Substitutions in a nanobody designed against a uroporphyrinogen decarboxylase family protein

The target is a uroporphyrinogen decarboxylase family protein from Bacillaceae, possibly a single domain of it.

Target sequence: DIPYVLETIKLLTTEQLSVPLIGFSGAPFTIASYMIEGGPSKNYNKTKAFMYTEPKAWFALMDKLGDMVIMYVKSQIKAGAKAIQIFDSWVGALNVEDYRTFIKPVMSRIFNSLR

Starting nanobody, numbered sequentially: QVQLQESGGGLVQAGGSLRLSCAASGITFSRKSLAWYRQTPGKQRERIAIIFNPEFRHYVDSVKGRFTISRDDAKNTMYLQMNSLIPEDTAVYYCNLIEFYGGGYEEFWGRGTQVTVSS

Here is the predicted structure of the unmutated complex.
Amino acid sequence: DIPYVLETIKLLTTEQLSVPLIGFSGAPFTIASYMIEGGPSKNYNKTKAFMYTEPKAWFALMDKLGDMVIMYVKSQIKAGAKAIQIFDSWVGALNVEDYRTFIKPVMSRIFNSLR
Amino acid sequence: QVQLQESGGGLVQAGGSLRLSCAASGITFSRKSLAWYRQTPGKQRERIAIIFNPEFRHYVDSVKGRFTISRDDAKNTMYLQMNSLIPEDTAVYYCNLIEFYGGGYEEFWGRGTQVTVSS
């Protein structure tokens, strides 16, 4: 649950913290692929099929996940996180052209929103 | 046996137009994603236009507004209309088809057609 992570950050930053706290989030591709595949996947075939056969639905999903990631990361920063690590699993799954087409727009929006 | 064959390439002056075609045998284009790639010497092959099923299109910035991808599924043929050509468009152009099925996907390529744009 997301609330547990936020409460943990608050507890650590409020009571006694001698090192910087690092938050984390999955990138939209990583979250979407887990949802579509139903868990971890080695080949991402269902995710790729979704991108190619339902691109409008894919971009709508990316928009929603992008908003969620932005909100989640900002909440962790507000709760005291000093740095955020975003886990993105696209490198083993997508070629560069598909990344540029399907992923880069939402990632650019996320990073621009967090500046 | 799946075969993709490009045609329509050639020499054209800058500012001119060409229309590339890609015909298939052994597979139908209906309900499949189709793309055009190009490759210049010393560079990696890049995808410049793609048409997803049913009719969603995407272009790279360098060709947007000048190139149009289209398909005629009844003729099992894909097209690339190239207008306002510039010397930087000189490349070998490749037809690409991707088919998705339950356990995976397959990718098919044509042999390529040369486009040369002179100034």

All structures and binding effects are predictions from computer-generated interfaces, not measurements.

Round 1 puts glycine in place of the nanobody's Phe52 (CDR2), which rests against target Tyr52, Pro55 and Phe102, and isoleucine in place of Gly103 (CDR3), whose backbone hydrogen-bonds to target Asn45. The pair appears detrimental to predicted binding. No reliable pose emerges, perhaps because glycine strips away a ring that fills a hydrophobic patch.

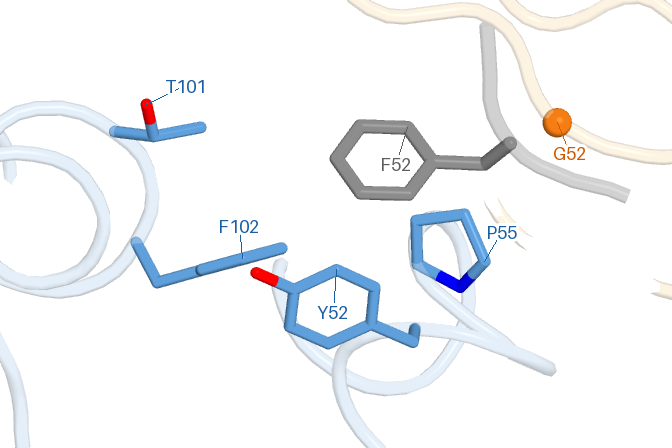
Glycine replacing Phe52, overlaid on the earlier pose near target Tyr52, Pro55 and Phe102, with the old side chain gray, the new residue orange and the target blue. The close-ups each come from a single predicted structure, whose polar contacts are dashed; a bond that most other predictions lack is treated as absent in the text.

Round 2 returns to the start with arginine in place of His58 (CDR2), which touches target Thr101, and glutamate in place of Gly103, the partner of target Asn45. The flag here is a predicted affinity gain, and this becomes the running best. Arg58 lies against target Phe59, Glu103 keeps the backbone bond, and framework Arg47 adds a backbone hydrogen bond to target Glu97. Arginine's long, flat side chain may suit an aromatic neighbor, though neither substitution is tested alone.

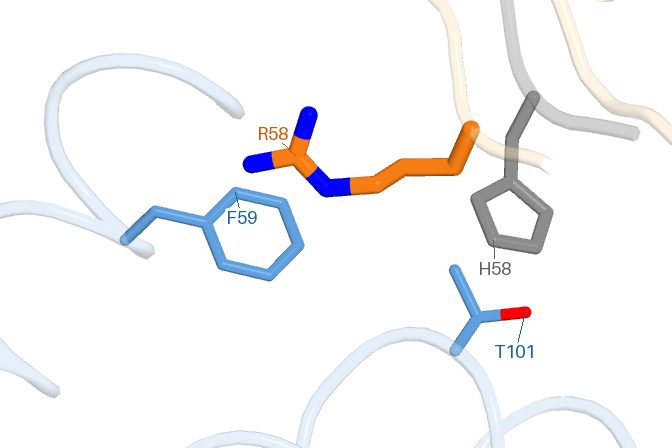
Arginine replacing His58, with target Phe59 and Thr101.

Round 3 tries leucine in place of Phe56 (CDR2), which contacts target Pro55, Lys56 and Phe59. In CDR3 it adds leucine for Ile98, tyrosine for Phe100 and glutamine for Gly102, which respectively meet target Tyr52, cover target Lys48, Ala49 and Tyr52, and graze target Ala49. Computed against the running best, the outcome is negative. Leu98 and Tyr100 keep their partners, but Leu56 misses target Lys56 and Gln102 finds no lasting contact. Nanobody Ile50 also leaves target Tyr52 and Glu103 loses its backbone bond, suggesting a looser fit.

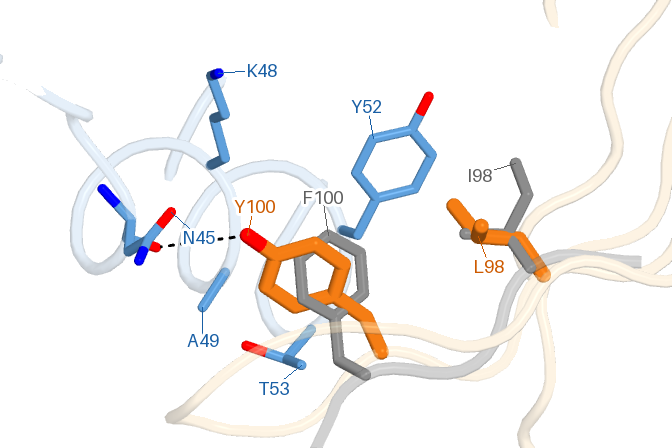
Tyrosine replacing Phe100 and leucine replacing Ile98, with target Lys48, Ala49 and Tyr52.

Round 4 places phenylalanine at both Ile98, which lies on target Tyr52, and Tyr105 (CDR3), which brushes target Asn95. The pair is notable for sharply impairing predicted binding. The complex cannot be placed with confidence, and a ring at 98 may be too bulky beside the target's tyrosine.

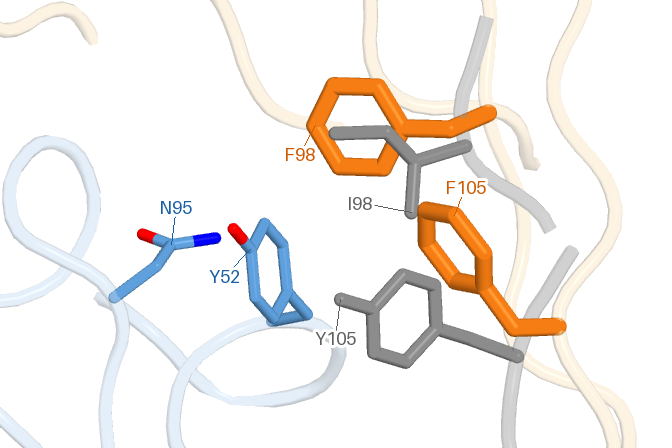
Phenylalanines replacing Ile98 and Tyr105, with target Tyr52 and Asn95.

Round 5 puts alanine in place of Phe56, which spans target Pro55, Lys56 and Phe59, and leucine in place of Phe100, which covers target Lys48, Ala49 and Tyr52. The pair appears inconsequential for predicted binding and is not carried forward. Ala56 only skims target Pro55, and Leu100 retains just target Tyr52. Nanobody Tyr105, however, now leans on that tyrosine and hydrogen-bonds to target Asn95 and Asp98, which may offset the lost packing.

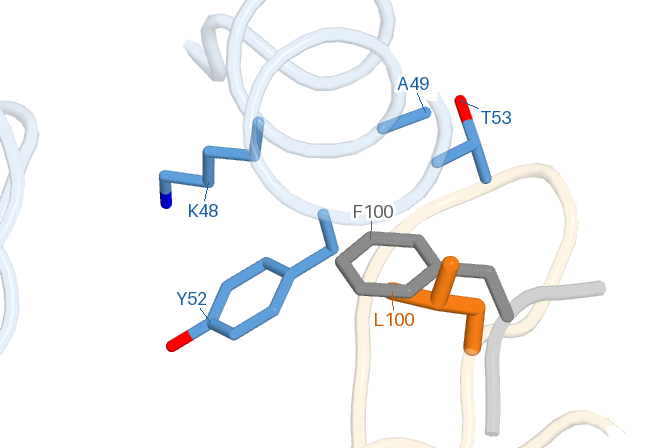
Leucine replacing Phe100, with target Lys48, Ala49 and Tyr52.

Round 6 combines aspartate in place of Asn53 (CDR2), which grazes target Pro55, with leucine for Phe56 and histidine for both Arg58 and Phe100. The last three contact the target around Pro55, Phe59 and Ala49, respectively. The flag is a predicted affinity loss. Leu56 preserves the old contacts, but Asp53 has no stable partner, His58 falls back to target Thr101 and His100 reaches only target Tyr52. Reduced hydrophobic packing is a plausible cause.

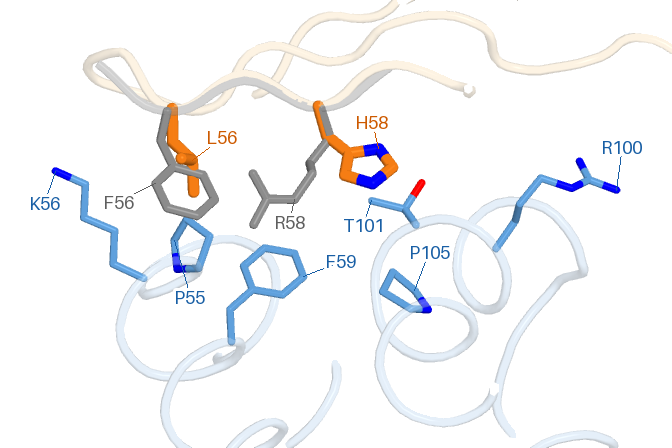
Leucine replacing Phe56 and histidine replacing Arg58, with target Pro55, Lys56, Phe59 and Thr101.

Round 7 tests glutamine in place of Arg58, on target Phe59, and leucine in place of Ile98, on target Tyr52. Relative to the running best, computed binding declines. Both new residues keep the same partners, so the contacts do not explain the loss.

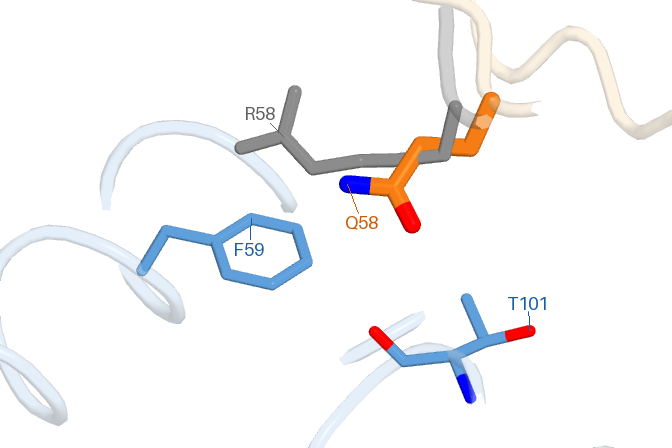
Glutamine replacing Arg58, with target Phe59 and Thr101.

Round 8 introduces glycine in place of Ser33 (CDR1) and lysine in place of Gly102, which lightly touch target Tyr52 and Ala49, respectively. Tyrosine also replaces Phe52 and proline replaces Phe56, the rings flanking target Pro55. The set merits attention because it severely impairs predicted binding. No dependable pose results, possibly because proline distorts CDR2 or the added hydroxyl fits poorly in a hydrophobic patch.

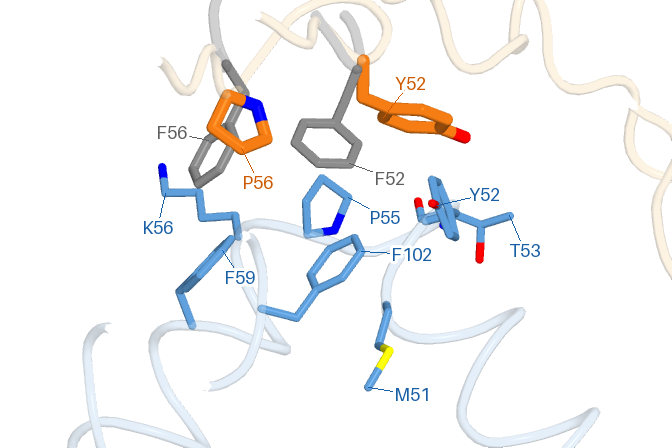
Tyrosine replacing Phe52 and proline replacing Phe56, overlaid on the earlier pose near target Tyr52, Pro55, Phe59 and Phe102.

Round 9 puts arginine in place of Ser30 (CDR1), which has no regular partner, and asparagine in place of Ser33, which grazes target Tyr52. Valine replaces Phe100, over target Lys48, Ala49 and Tyr52, and isoleucine replaces Tyr105, at the edge of target Asn95. The set appears strongly beneficial to predicted binding and becomes the running best. Arg30 remains unengaged, but Asn33 hydrogen-bonds to the backbone of target Tyr52. Val100 nestles against target Ala49, Tyr52 and Thr53, and Ile105 against target Lys48 and Tyr52. Framework Tyr37 gains target Glu97, while Glu103 trades its backbone bond for packing on target Asn45 and Lys46. Compact branched side chains may fit this helical surface better than rings, although the credit cannot be divided.

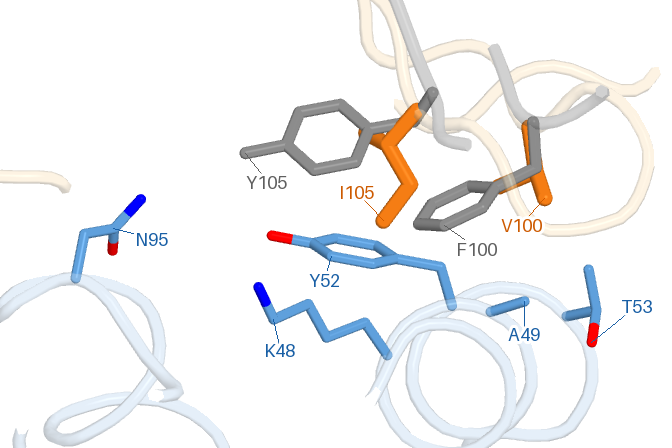
Valine replacing Phe100 and isoleucine replacing Tyr105, with target Lys48, Ala49, Tyr52 and Thr53.

Round 10 restores serine in place of the unengaged Arg30 and glycine in place of Glu103, which lies along target Asn45 and Lys46. Histidine replaces Asn33, bonded to the target Tyr52 backbone, and tyrosine replaces Phe56, on target Pro55, Lys56 and Phe59. The flag is a large predicted affinity loss. No credible pose is found, perhaps because histidine cannot reproduce asparagine's hydrogen bond.

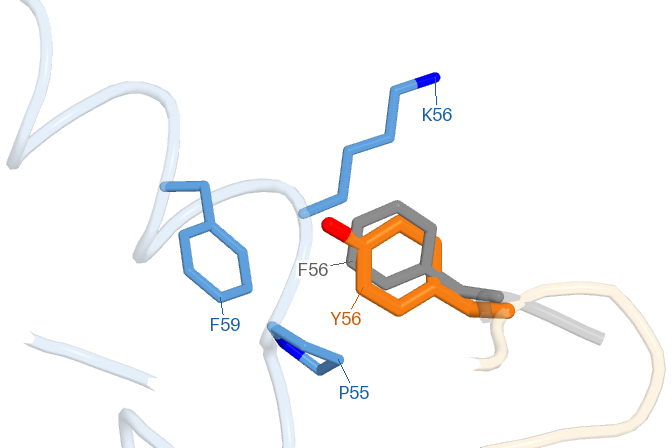
Tyrosine replacing Phe56, with target Pro55, Lys56 and Phe59.

Round 11 tries leucine in place of Phe52, which meets target Tyr52, Pro55 and Phe102, and threonine in place of Glu103, beside target Asn45 and Lys46. Computed against the running best, the outcome is strongly negative. Leu52 keeps the same neighbors and Thr103 makes a backbone bond to target Asn45. Yet Asn33 loses its hydrogen bond and Val100 slips off target Thr53, suggesting that the original pair helps seat the neighboring loops.

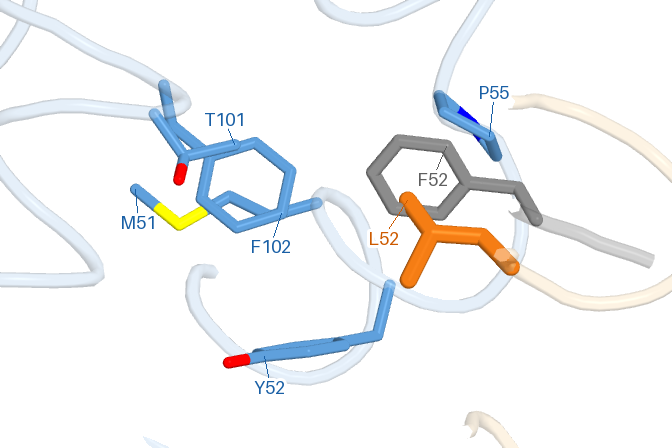
Leucine replacing Phe52, with target Tyr52, Pro55 and Phe102.

Round 12 puts aspartate in place of Ile50 (CDR2), which skims target Tyr52 and Thr101, and lysine in place of Arg58, on target Phe59. Glutamate replaces Ile98, on target Tyr52, and aspartate replaces Glu103, by target Asn45 and Lys46. The combination is of interest because it greatly weakens predicted binding. The pose is unresolved, plausibly because burying carboxylates around target Tyr52 is costly.

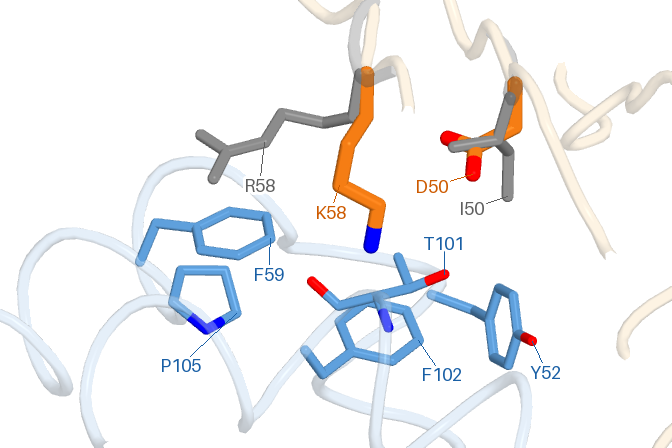
Lysine replacing Arg58 and aspartate replacing Ile50, overlaid on the earlier pose near target Tyr52, Phe59 and Thr101.

Round 13 uses asparagine in place of Ile50 and arginine in place of Gly102, which graze the target near Tyr52 and Ala49, respectively. Serine replaces Phe56 and lysine replaces Arg58, both neighbors of target Phe59. The set appears highly detrimental to predicted binding. The nanobody docks differently, with Asn50 bonded to the target Thr53 backbone, Ser56 on target Tyr52 and Lys58 in a salt bridge with target Glu54. These contacts seemingly cannot repay the loss of the original fit.

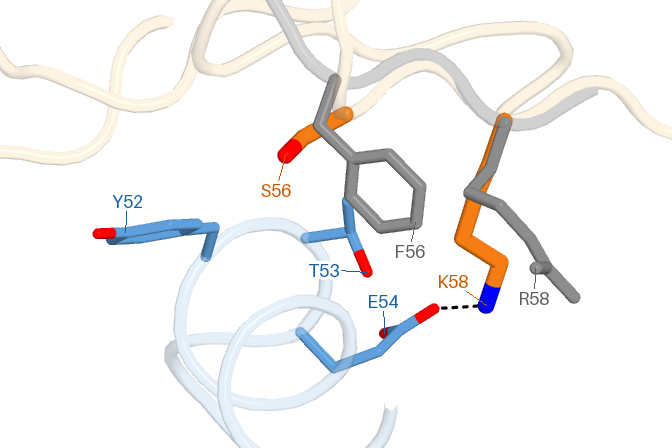
Serine replacing Phe56 and lysine replacing Arg58, with the old binder overlaid on the new pose near target Tyr52, Thr53 and Glu54.

Round 14 tests leucine in place of Ile50, marginally touching target Tyr52 and Thr101, and isoleucine in place of Arg58, on target Phe59. The flag is a predicted affinity loss. Leu50 settles on target Tyr52, and Ile58 on target Phe59 and Thr101. However, Tyr37 leaves target Glu97 and Glu103 exchanges its packing for a backbone bond, so local gains may come at a cost elsewhere.

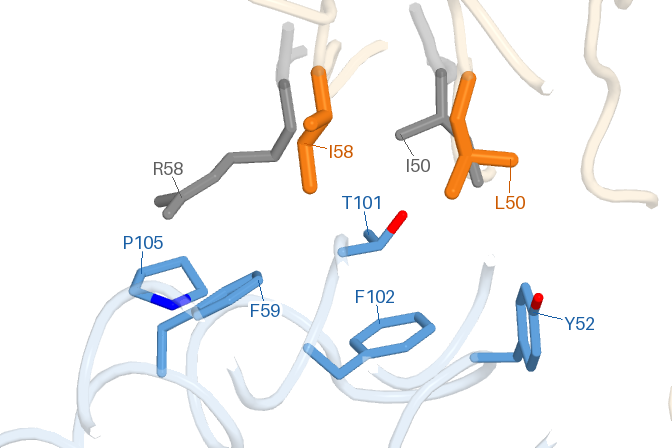
Isoleucine replacing Arg58 and leucine replacing Ile50, with target Tyr52, Phe59 and Thr101.

Round 15 puts glutamate in place of Phe56, over target Pro55, Lys56 and Phe59, and phenylalanine in place of Ile98, against target Tyr52. Computed binding falls far below the running best. No pose is trustworthy, as in round 4, again suggesting crowding at 98, although a charge at 56 may contribute.

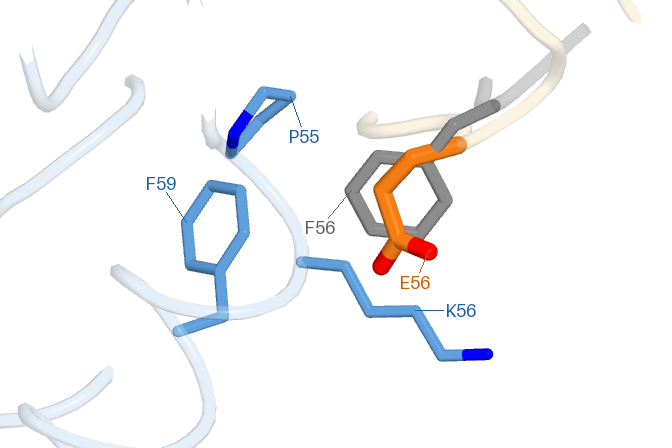
Glutamate replacing Phe56, with target Pro55, Lys56 and Phe59.

Round 16 combines valine in place of Asn33, bonded to target Tyr52, with glycine for Phe52 and aspartate for Phe56, both on target Pro55, and threonine for Glu103, by target Asn45 and Lys46. The set deserves a look because it impairs predicted binding. The nanobody relocates, with Val33 on target Met71 and Tyr72, Asp56 in a salt bridge with target Lys74, and Thr103 on target Thr30. Removing the CDR2 rings and the Asn33 bond probably leaves too little to hold the original site.

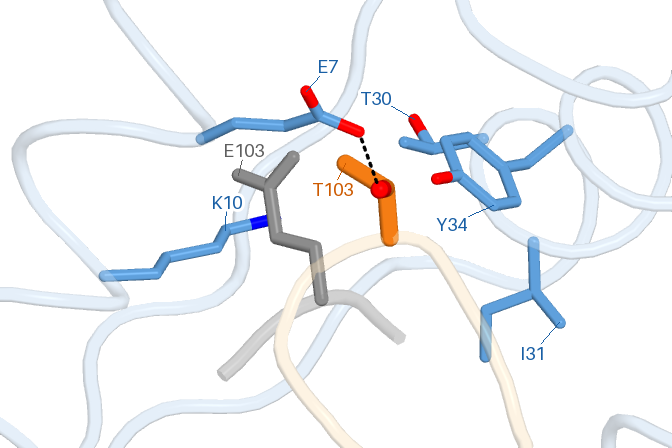
Threonine replacing Glu103, with the old binder overlaid on the new pose near target Thr30, Ile31 and Tyr34.

Round 17 tries lysine in place of Arg58, on target Phe59, and threonine in place of Val100, on target Ala49, Tyr52 and Thr53. The pair appears markedly detrimental to predicted binding. Lys58 keeps its partner, but Thr100 loses target Ala49. The contacts change little for so large a drop, though a hydroxyl may be unwelcome at 100 and lysine lacks arginine's flat stacking group.

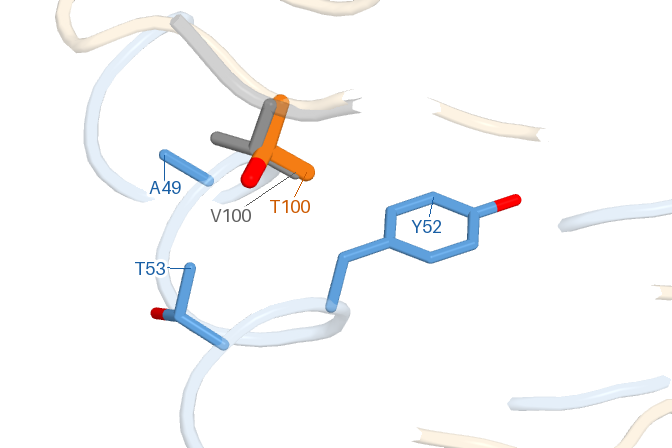
Threonine replacing Val100, with target Ala49, Tyr52 and Thr53.

Round 18 puts glutamate in place of Arg58, on target Phe59, and proline in place of Ile98, on target Tyr52. The flag is a large predicted affinity loss. No convincing pose forms, perhaps because proline disturbs the base of CDR3 or glutamate suits the aromatic surface poorly.

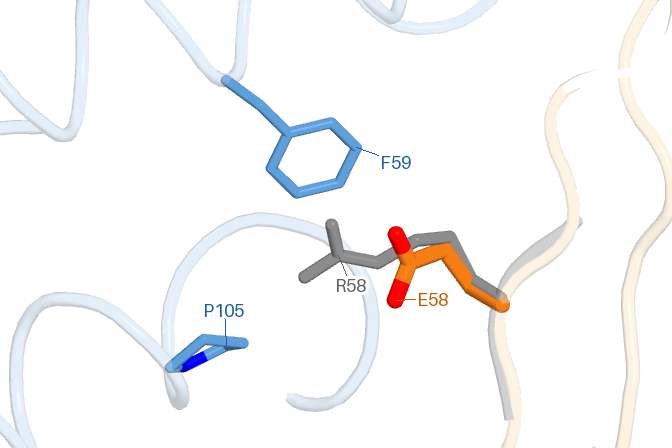
Glutamate replacing Arg58, overlaid on the earlier pose near target Phe59 and Pro105.

The overall best is the round 9 design, carrying Arg30, Asn33, Arg58, Val100, Glu103 and Ile105. It is predicted to bind far better than the start, with moderate confidence in the modelled interface.

Final sequence: QVQLQESGGGLVQAGGSLRLSCAASGITFRRKNLAWYRQTPGKQRERIAIIFNPEFRRYVDSVKGRFTISRDDAKNTMYLQMNSLIPEDTAVYYCNLIEVYGEGIEEFWGRGTQVTVSS

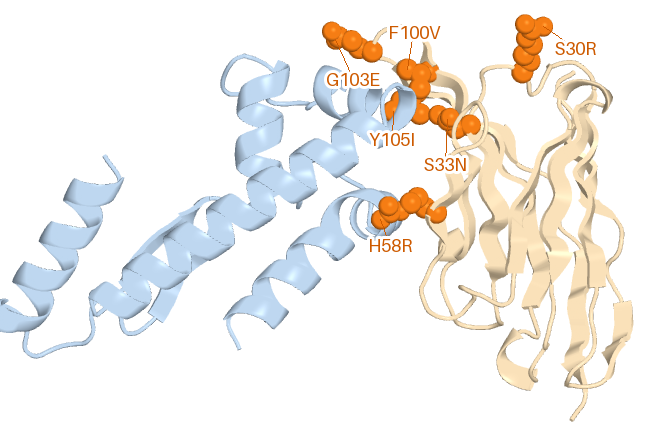
The final complex, with the target pale blue, the nanobody pale orange and side chains differing from the start as orange spheres.

The predictions favor a binder that surrounds target Tyr52 on this helical face, with phenylalanine at 52, isoleucine at 98, compact hydrophobic residues at 100 and 105, and asparagine at 33 to bond with the target backbone. They favor arginine at 58 against target Phe59, and the best design has Glu103 beside target Asn45 and Lys46. Phe56 adds packing but seems dispensable in at least one context. The framework, never varied, supplies the salt bridges, Glu46 to target Arg100 and Arg47 to target Asp98, and Arg47 also hydrogen-bonds to target Tyr52, Glu97 and Thr101. With the caveat that substitutions always came in groups, the predictions disfavor replacing Phe52 or Arg58, putting a ring, charge or proline at 98, and placing polar side chains at 50 or 100.